# Mutating a minibinder against an Imm63 family immunity protein

The target is an Imm63 family immunity protein from Clostridium, possibly a single domain of it.

Target sequence: MKKSAYHYVISEKRQEIKHQVTKNLDELLYSTFKYITFEMACDYEVRNRMEGQDFRRLLFNKQLELINLISEEFSLLLKTEIEVILKKYPFKD

Starting binder: QNLFEAAAKFLKKLFEIQFEARPGEISPEQLARYRAFNEALDELLEQVKSNKDDKSEEEAAEAFARVLRVFLAGLNSSRIIELYVRD

Modelled complex:
């Protein structure tokens, strides 16, 4: 029996910007909820923007708060990814 | 599968958080979104409940993608998500 894979595709303005293929449903769900919580956190940040502060502080904190409601494991994975981002692009405030 | 059912539960929780955070009275447009979300969620849960084979998982993934699209439409996202199973 051949194993099919999940295809997770994000498009914008008729252009594919992400195409993930995986046989691991947990990996698929992590990518899905990471994106959903990112969009919710962006909406939250815009509504609660704090002047003089790197906007990513509020965004990342809110995203972590939301994803932790779903899964502690997903929260830990996201924290790791954020640490990598910040090592390359530190907060500027 | 149980994973899609768990995922549906989490999406519902996130949707309710976002819906409850809005100030003021619920507009007809917002109520229509609430109904559309629950209809898509019910379809997903029915697919998960009624199926126990590989074709069922493919259908559940497609139903889950519909729930995602309805959810994201409410966030004014210009991005479109597709989720499907292929060899």
């Amino acid at each position: 029996m051949k194993k099919s894979a999940y295809h997770y595709v994000i498009s914008e303005k008729r252009q594919e910007i992400k195409h993930q293929v995986t046989k691991n449903l947990d990996e698929l769900l992590y990518s899905t909820f990471k994106y959903i919580t990112f969009e919710m956190a962006c909406d939250y940040e815009v509504r609660n923007r704090m002047e003089g502060q790197d906007f990513r502080r509020l965004l990342f904190n809110k995203q972590l708060e939301l994803i932790n409601l779903i899964s502690e494991e997903f929260s830990l994975l996201l924290k790791t990814e954020i640490e990598v981002i910040l090592k390359k692009y530190p907060f500027k405030d | 599968q149980n994973l899609f059912e768990a995922a549906a539960k989490f999406l519902k929780k996130l949707f309710e958080i976002q819906f409850e955070a809005r100030p003021g009275e619920i507009s007809p447009e917002q109520l229509a979104r609430y109904r559309a979300f629950n209809e898509a969620l019910d379809e997903l849960l029915e697919q998960v409940k009624s199926n126990k084979d590989d074709k069922s998982e493919e259908e559940a993934a497609e139903a889950f993608a519909r729930v995602l699209r309805v959810f994201l439409a409410g966030l004014n996202s210009s991005r479109i998500i597709e989720l499907y199973v292929r060899d």

Every structure and binding verdict here is computed; none comes from an experiment.

## L14Y/F71H

L14Y/F71H is predicted to be severely damaging, so the starting design remains the incumbent. Binder L14, in helix 1, sits against target F33, M40, L66 and I70, whereas tyrosine keeps only M40 and L66. In binder helix 3, histidine at 71 keeps target I36 but loses M40. Both mutations bring polar groups to a greasy surface, a plausible cost that cannot be apportioned between them.

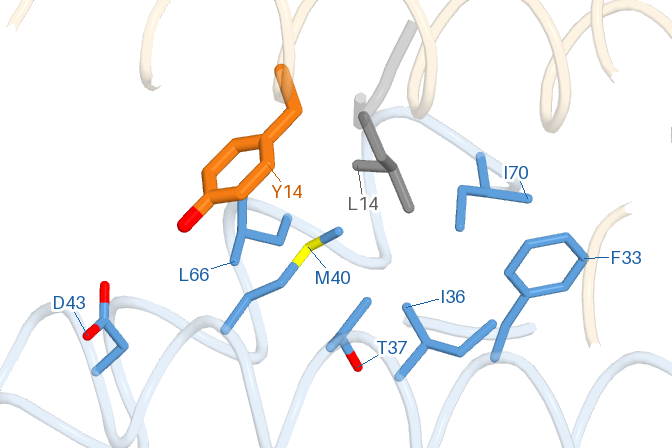
L14Y beside target F33, M40, L66 and I70, with the old side chain gray, the new one orange and target residues blue. In every panel, a dashed line is a polar contact in that particular model; the text counts only contacts that most of the models share.

## K13A/E82I

The calculation strongly disfavors K13A/E82I. In the incumbent, binder K13 only grazes target L69, while E82, in the binder's strand, pairs its backbone with target V9. The mutant cannot be placed reliably on the target, leaving no contacts to explain the result.

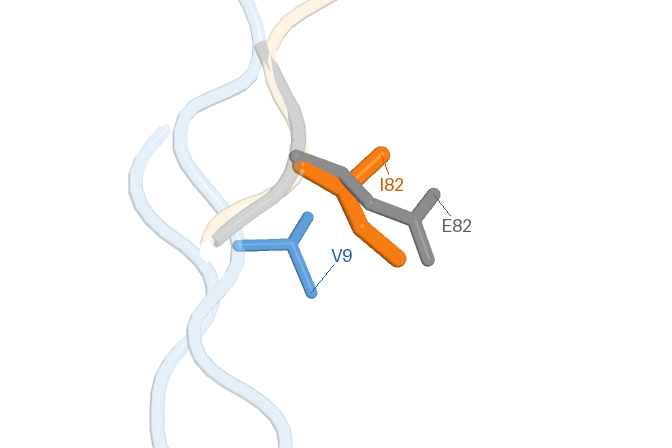
E82I next to target V9.

## L11T/R86N

L11T/R86N is predicted to be tolerated, with no gain to displace the incumbent. Threonine in helix 1 nearly gives up the leucine's contact with target F33. Binder N86 retains the backbone hydrogen bond to target A5 and adds contact with H7, so gains and losses may cancel.

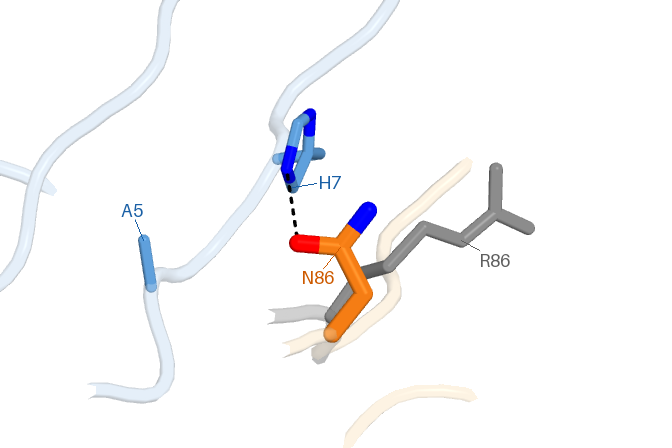
R86N with target A5 and H7.

## L3I/E57V

With L3I/E57V, the design is expected to bind about as well as the incumbent, which stays. Binder I3 reaches target L29 as well as L25. In helix 3, valine at 57 still touches target Y6 but cannot make the glutamate's hydrogen bond to it, suggesting that bond is dispensable here.

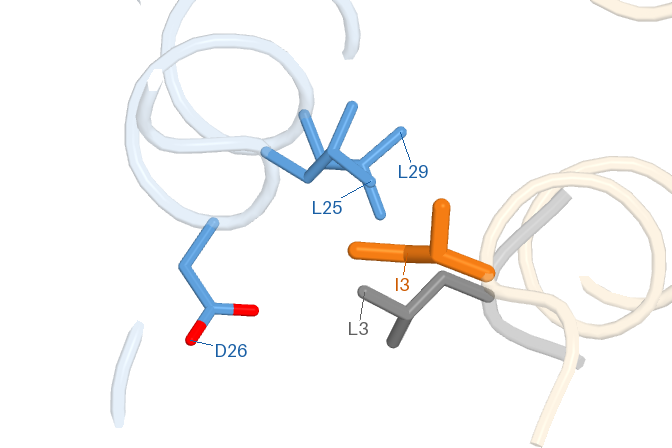
L3I near target L25, D26 and L29.

## S77K/I81Y

The calculation is indifferent to S77K/I81Y, and neither mutation is kept. Binder loop residue 77 goes from brushing target Y35 and E39 to having no lasting contact. In the strand, tyrosine at 81 trades target Y8 and Y35 for I10, apparently a workable alternative.

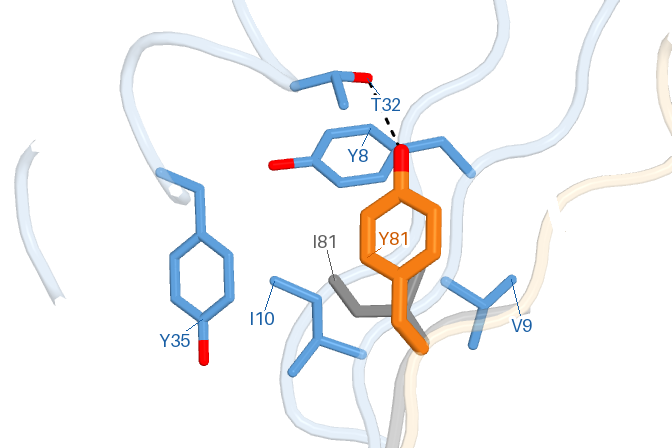
I81Y among target Y8, I10 and Y35.

## V85L/D87N

V85L/D87N is predicted to be advantageous and becomes the incumbent. Near the end of the binder's strand, V85 touches target Y6, and the longer leucine covers S4 and A5 too. The terminal D87 hardly meets target S4, but asparagine hydrogen bonds to it. Binder L83 also picks up target Y6. The strand's end seems better secured, though either mutation could be responsible.

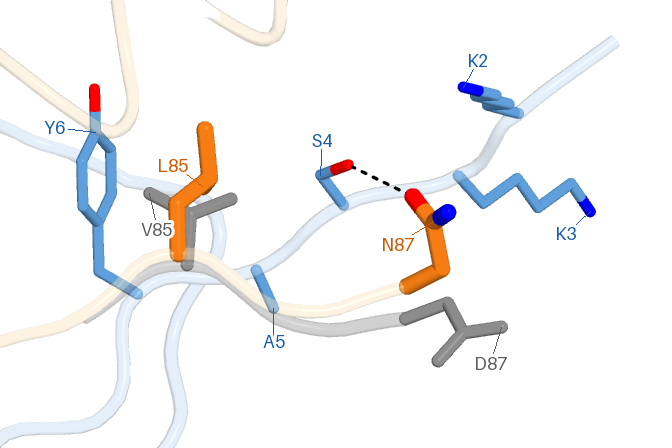
V85L and D87N alongside target S4, A5 and Y6.

## L14F/R86V

L14F/R86V is expected to be a much weaker binder than the incumbent. Phenylalanine at binder 14 adds target I36, T37 and L69 while losing L66, and V86 preserves the backbone bond to target A5. Elsewhere, binder L72 loses target E39 and L83 loses Y6. The ring may be too bulky for the surrounding fit, although R86V could contribute. Touching more residues does not guarantee a better design.

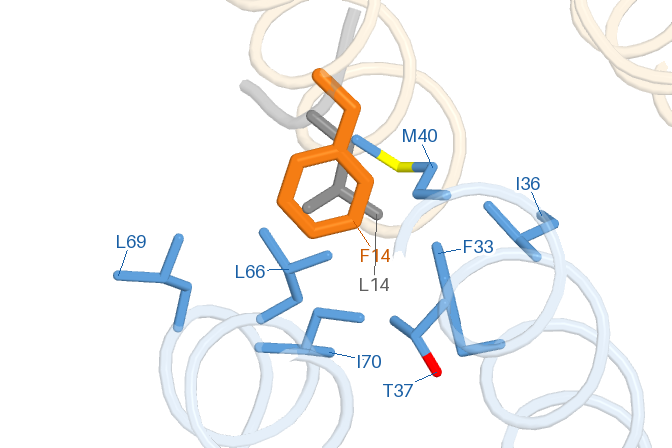
L14F amid target F33, I36, T37, M40, L66, L69 and I70.

## L14I/E82G

For L14I/E82G, the prediction is heavy damage, and no dependable binding arrangement emerges. Isoleucine changes the shape offered to target F33, M40, L66 and I70. Glycine could loosen the binder's strand where it pairs with target V9. Both explanations are conjecture without a trustworthy complex.

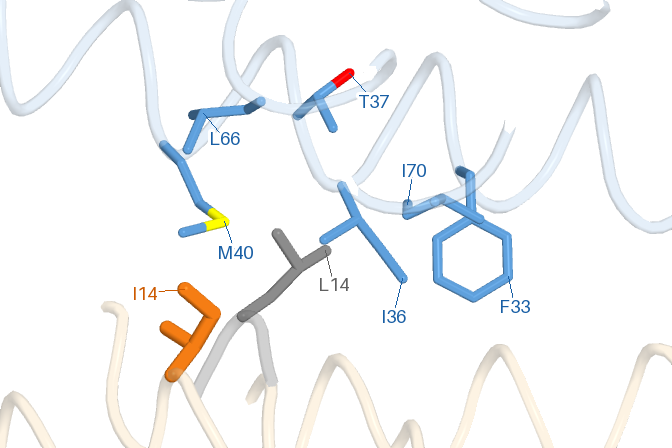
L14I with target F33, M40, L66 and I70.

## S78P/L83S

S78P/L83S is sharply disfavored by the calculation. Proline removes the hydrogen bond from binder loop residue S78 to target E12. In the strand, L83 rests against target Y6, Y8 and L28, while serine makes only glancing contacts. Losing that hydrophobic bulk is a likely cost, but this pair cannot separate it from the loop change.

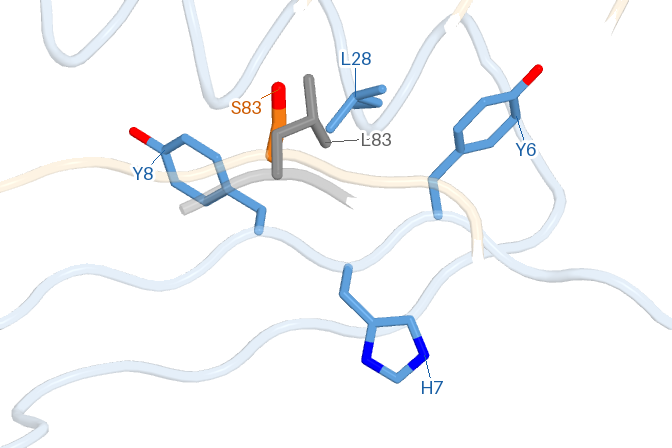
L83S near target Y6, H7, Y8 and L28.

## K55D

K55D is predicted to be neutral and is not adopted. This position in binder helix 3 has no persistent target contact as lysine or aspartate, which probably explains why reversing its charge matters so little.

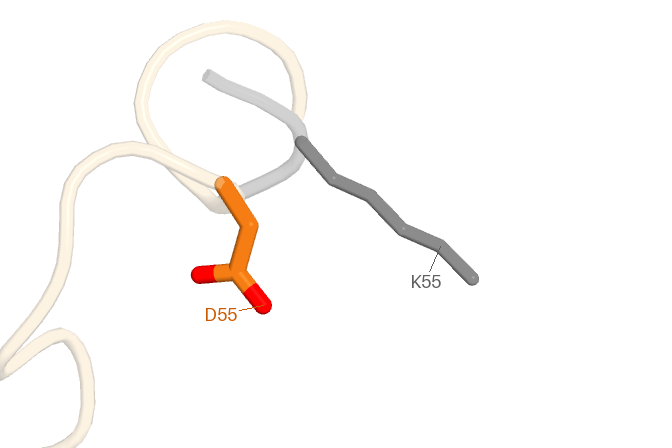
K55D, with no target residue close enough to draw.

## F10E

The calculation favors F10E, which joins V85L/D87N in the incumbent. In helix 1, binder residue 10 contacts target F33 and I70 both before and after, and binder L72 gains target I36. Glutamate might lay its methylenes against those hydrophobic residues with its charge toward water. No new salt bridge appears, however, and the contacts do not really explain the gain.

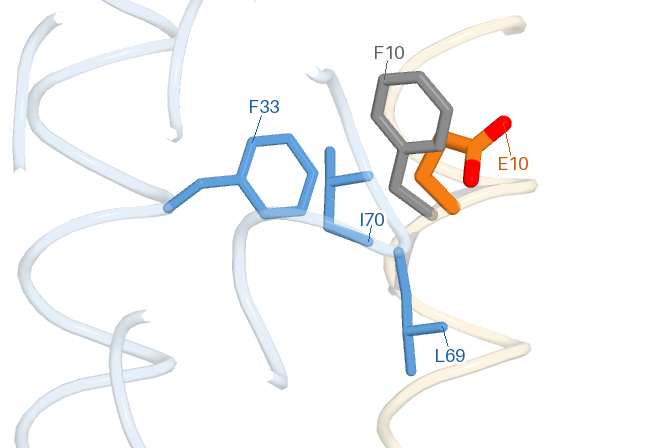
F10E beside target F33, L69 and I70.

## Y84N

Y84N is expected to leave binding essentially unchanged, so the incumbent keeps its tyrosine. Asparagine loses the side-chain contact with target H7 but retains the backbone hydrogen bond to it. Strand pairing seems to matter more here than the ring.

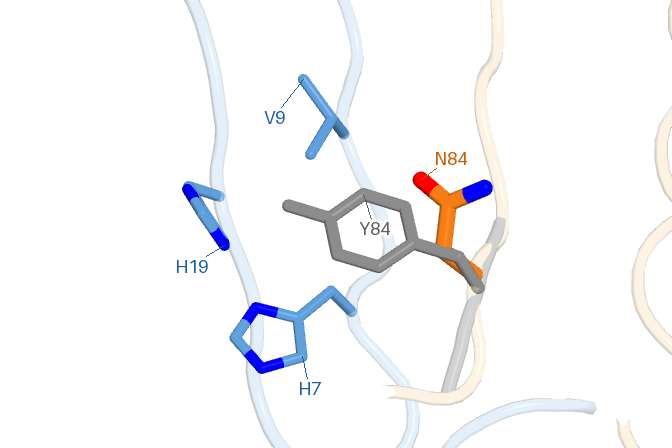
Y84N with target H7, V9 and H19.

## L14V/E57K

A weaker binder is expected from L14V/E57K. The shorter valine at binder 14 holds target M40 and I70 but no longer reaches F33 or L66, and binder E10 loses F33 too. Lysine at 57 drops the hydrogen bond to target Y6 and scarcely touches it. Either patch could account for the decline.

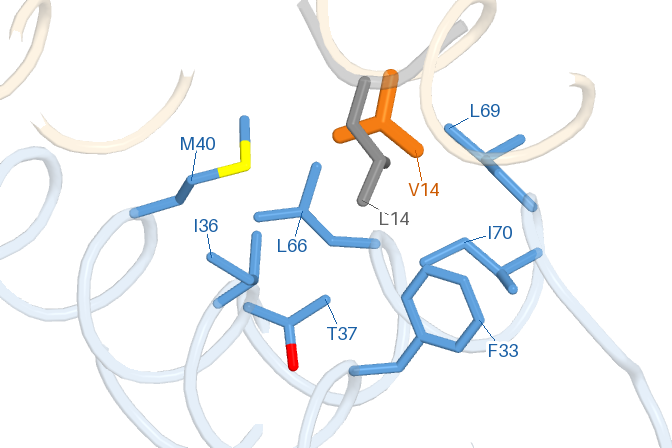
L14V facing target F33, M40, L66 and I70.

## S78P

S78P alone is predicted to be tolerated, and the incumbent stands. Binder P78 lies against target E12 instead of hydrogen bonding to it. This points to L83S as the main problem in S78P/L83S, with the caveat that the background now includes F10E.

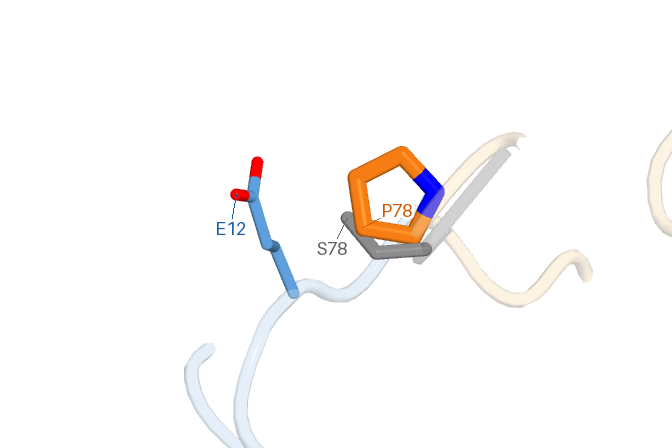
S78P next to target E12.

## A7R/E57Y

A7R/E57Y is predicted to be highly damaging, with no credible docked structure. In the incumbent, the small binder A7 in helix 1 sits against target L29 and F33, where a long, charged arginine would plausibly clash. Tyrosine at 57 also adds bulk beside target Y6, so the cause stays uncertain.

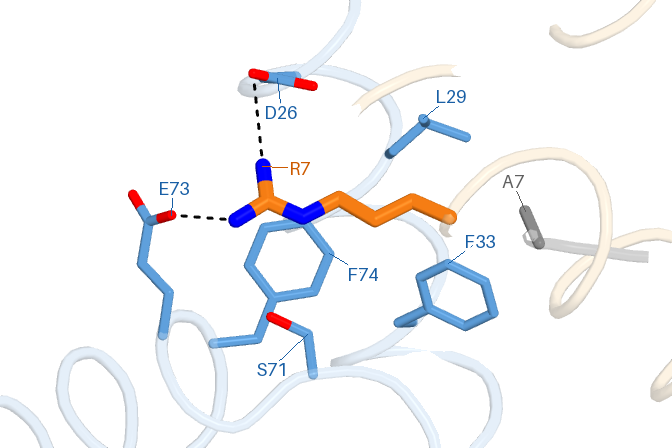
A7R near target D26, L29 and F33.

## F71D/R79H

The calculation disfavors F71D/R79H. Aspartate at binder 71 abandons the hydrophobic contacts with target I36 and M40 and puts negative charge near target E39. In the binder's loop, histidine at 79 keeps target I10, E12 and I17 and hydrogen bonds to Y35, but loses the arginine's salt bridge to E12. Both electrostatic changes look unhelpful.

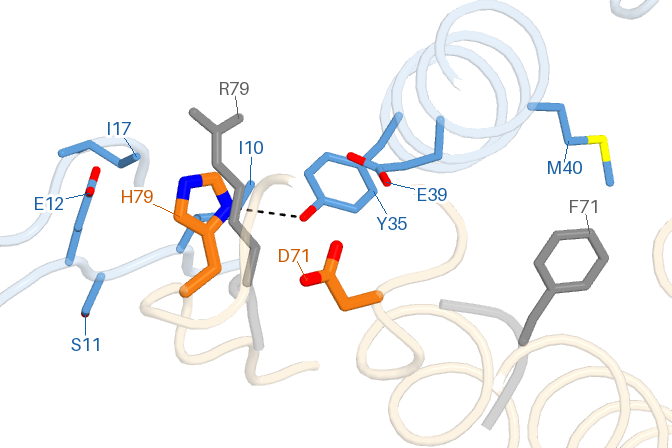
F71D and R79H with target I10, E12, I17, Y35, E39 and M40.

## E82T/L83I

E82T/L83I is expected to be a stronger binder and takes over as the incumbent. Binder T82 maintains the backbone bond with target V9, and I83 keeps target Y8 and L28 while releasing Y6. Binder R79 gains a hydrogen bond to target Y35 as I81 loses touch with that residue. Both new side chains are beta-branched and may stabilize the strand, though branching is no guarantee, as K13A/E82I shows.

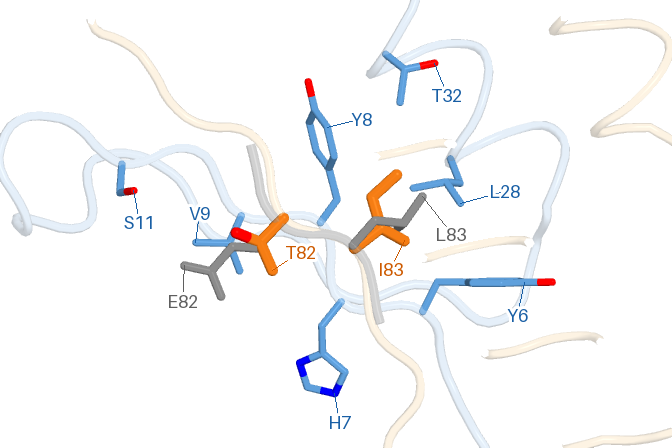
E82T and L83I alongside target Y6, Y8, V9 and L28.

## L3I

On its own, L3I is predicted to make no appreciable difference and is not kept. Isoleucine in binder helix 1 again adds target L29 to the existing L25 contact, and either aliphatic residue seems adequate.

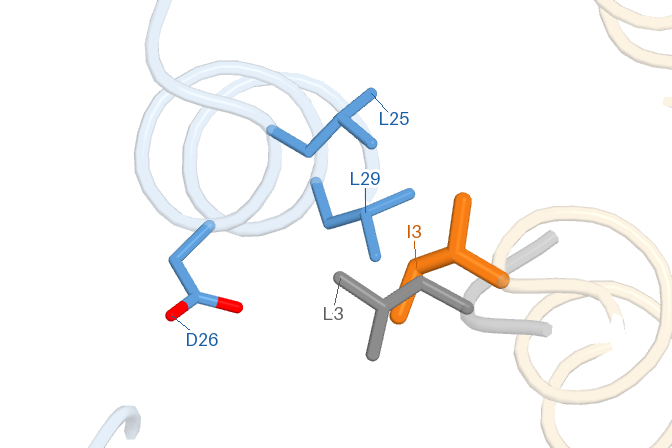
L3I beside target L25, D26 and L29.

## What the target wants from a binder

The best design carries F10E/E82T/L83I/V85L/D87N. It is expected to be a much stronger binder than the start, and its interface is modelled with confidence.

Final binder: QNLFEAAAKELKKLFEIQFEARPGEISPEQLARYRAFNEALDELLEQVKSNKDDKSEEEAAEAFARVLRVFLAGLNSSRIITIYLRN

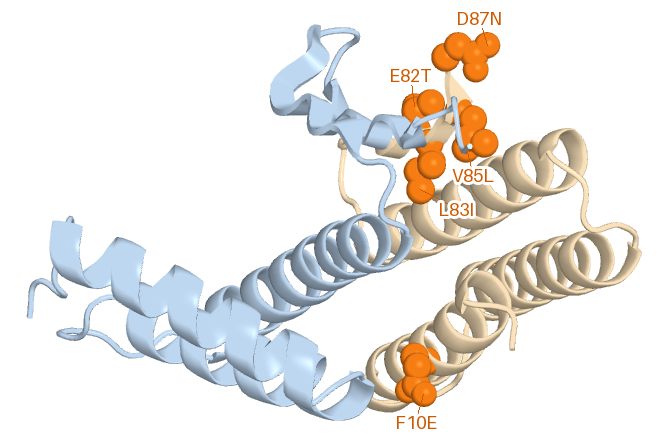
The final complex, with the target pale blue, the binder pale orange and side chains that differ from the start as orange spheres.

The predictions favor a binder strand that pairs with the target's strand, with binder 80, 82, 84 and 86 bonding through the backbone to target S11, V9, H7 and A5. Side chains at 84 and 86 have some freedom. The preferred combinations are threonine at 82 with isoleucine at 83, against target Y8 and L28, and leucine at 85 with asparagine at 87, near target Y6 and S4. Serine at 83 is best avoided, and designs with glycine or isoleucine at 82 fare badly, though each has a second mutation.

Against the target's helices, the predictions favor mostly hydrophobic side chains of the right size: alanine at binder 7, leucine at 14 and phenylalanine at 71, with F64, L68, L72 and L75 completing the surface. Every design replacing one of the first three is disfavored, always with another mutation present. Position 10 is an exception, preferring glutamate to phenylalanine. Around the polar contacts, the calculation supports keeping binder R79 opposite target E12 and avoiding negative charge at binder 71, near target E39.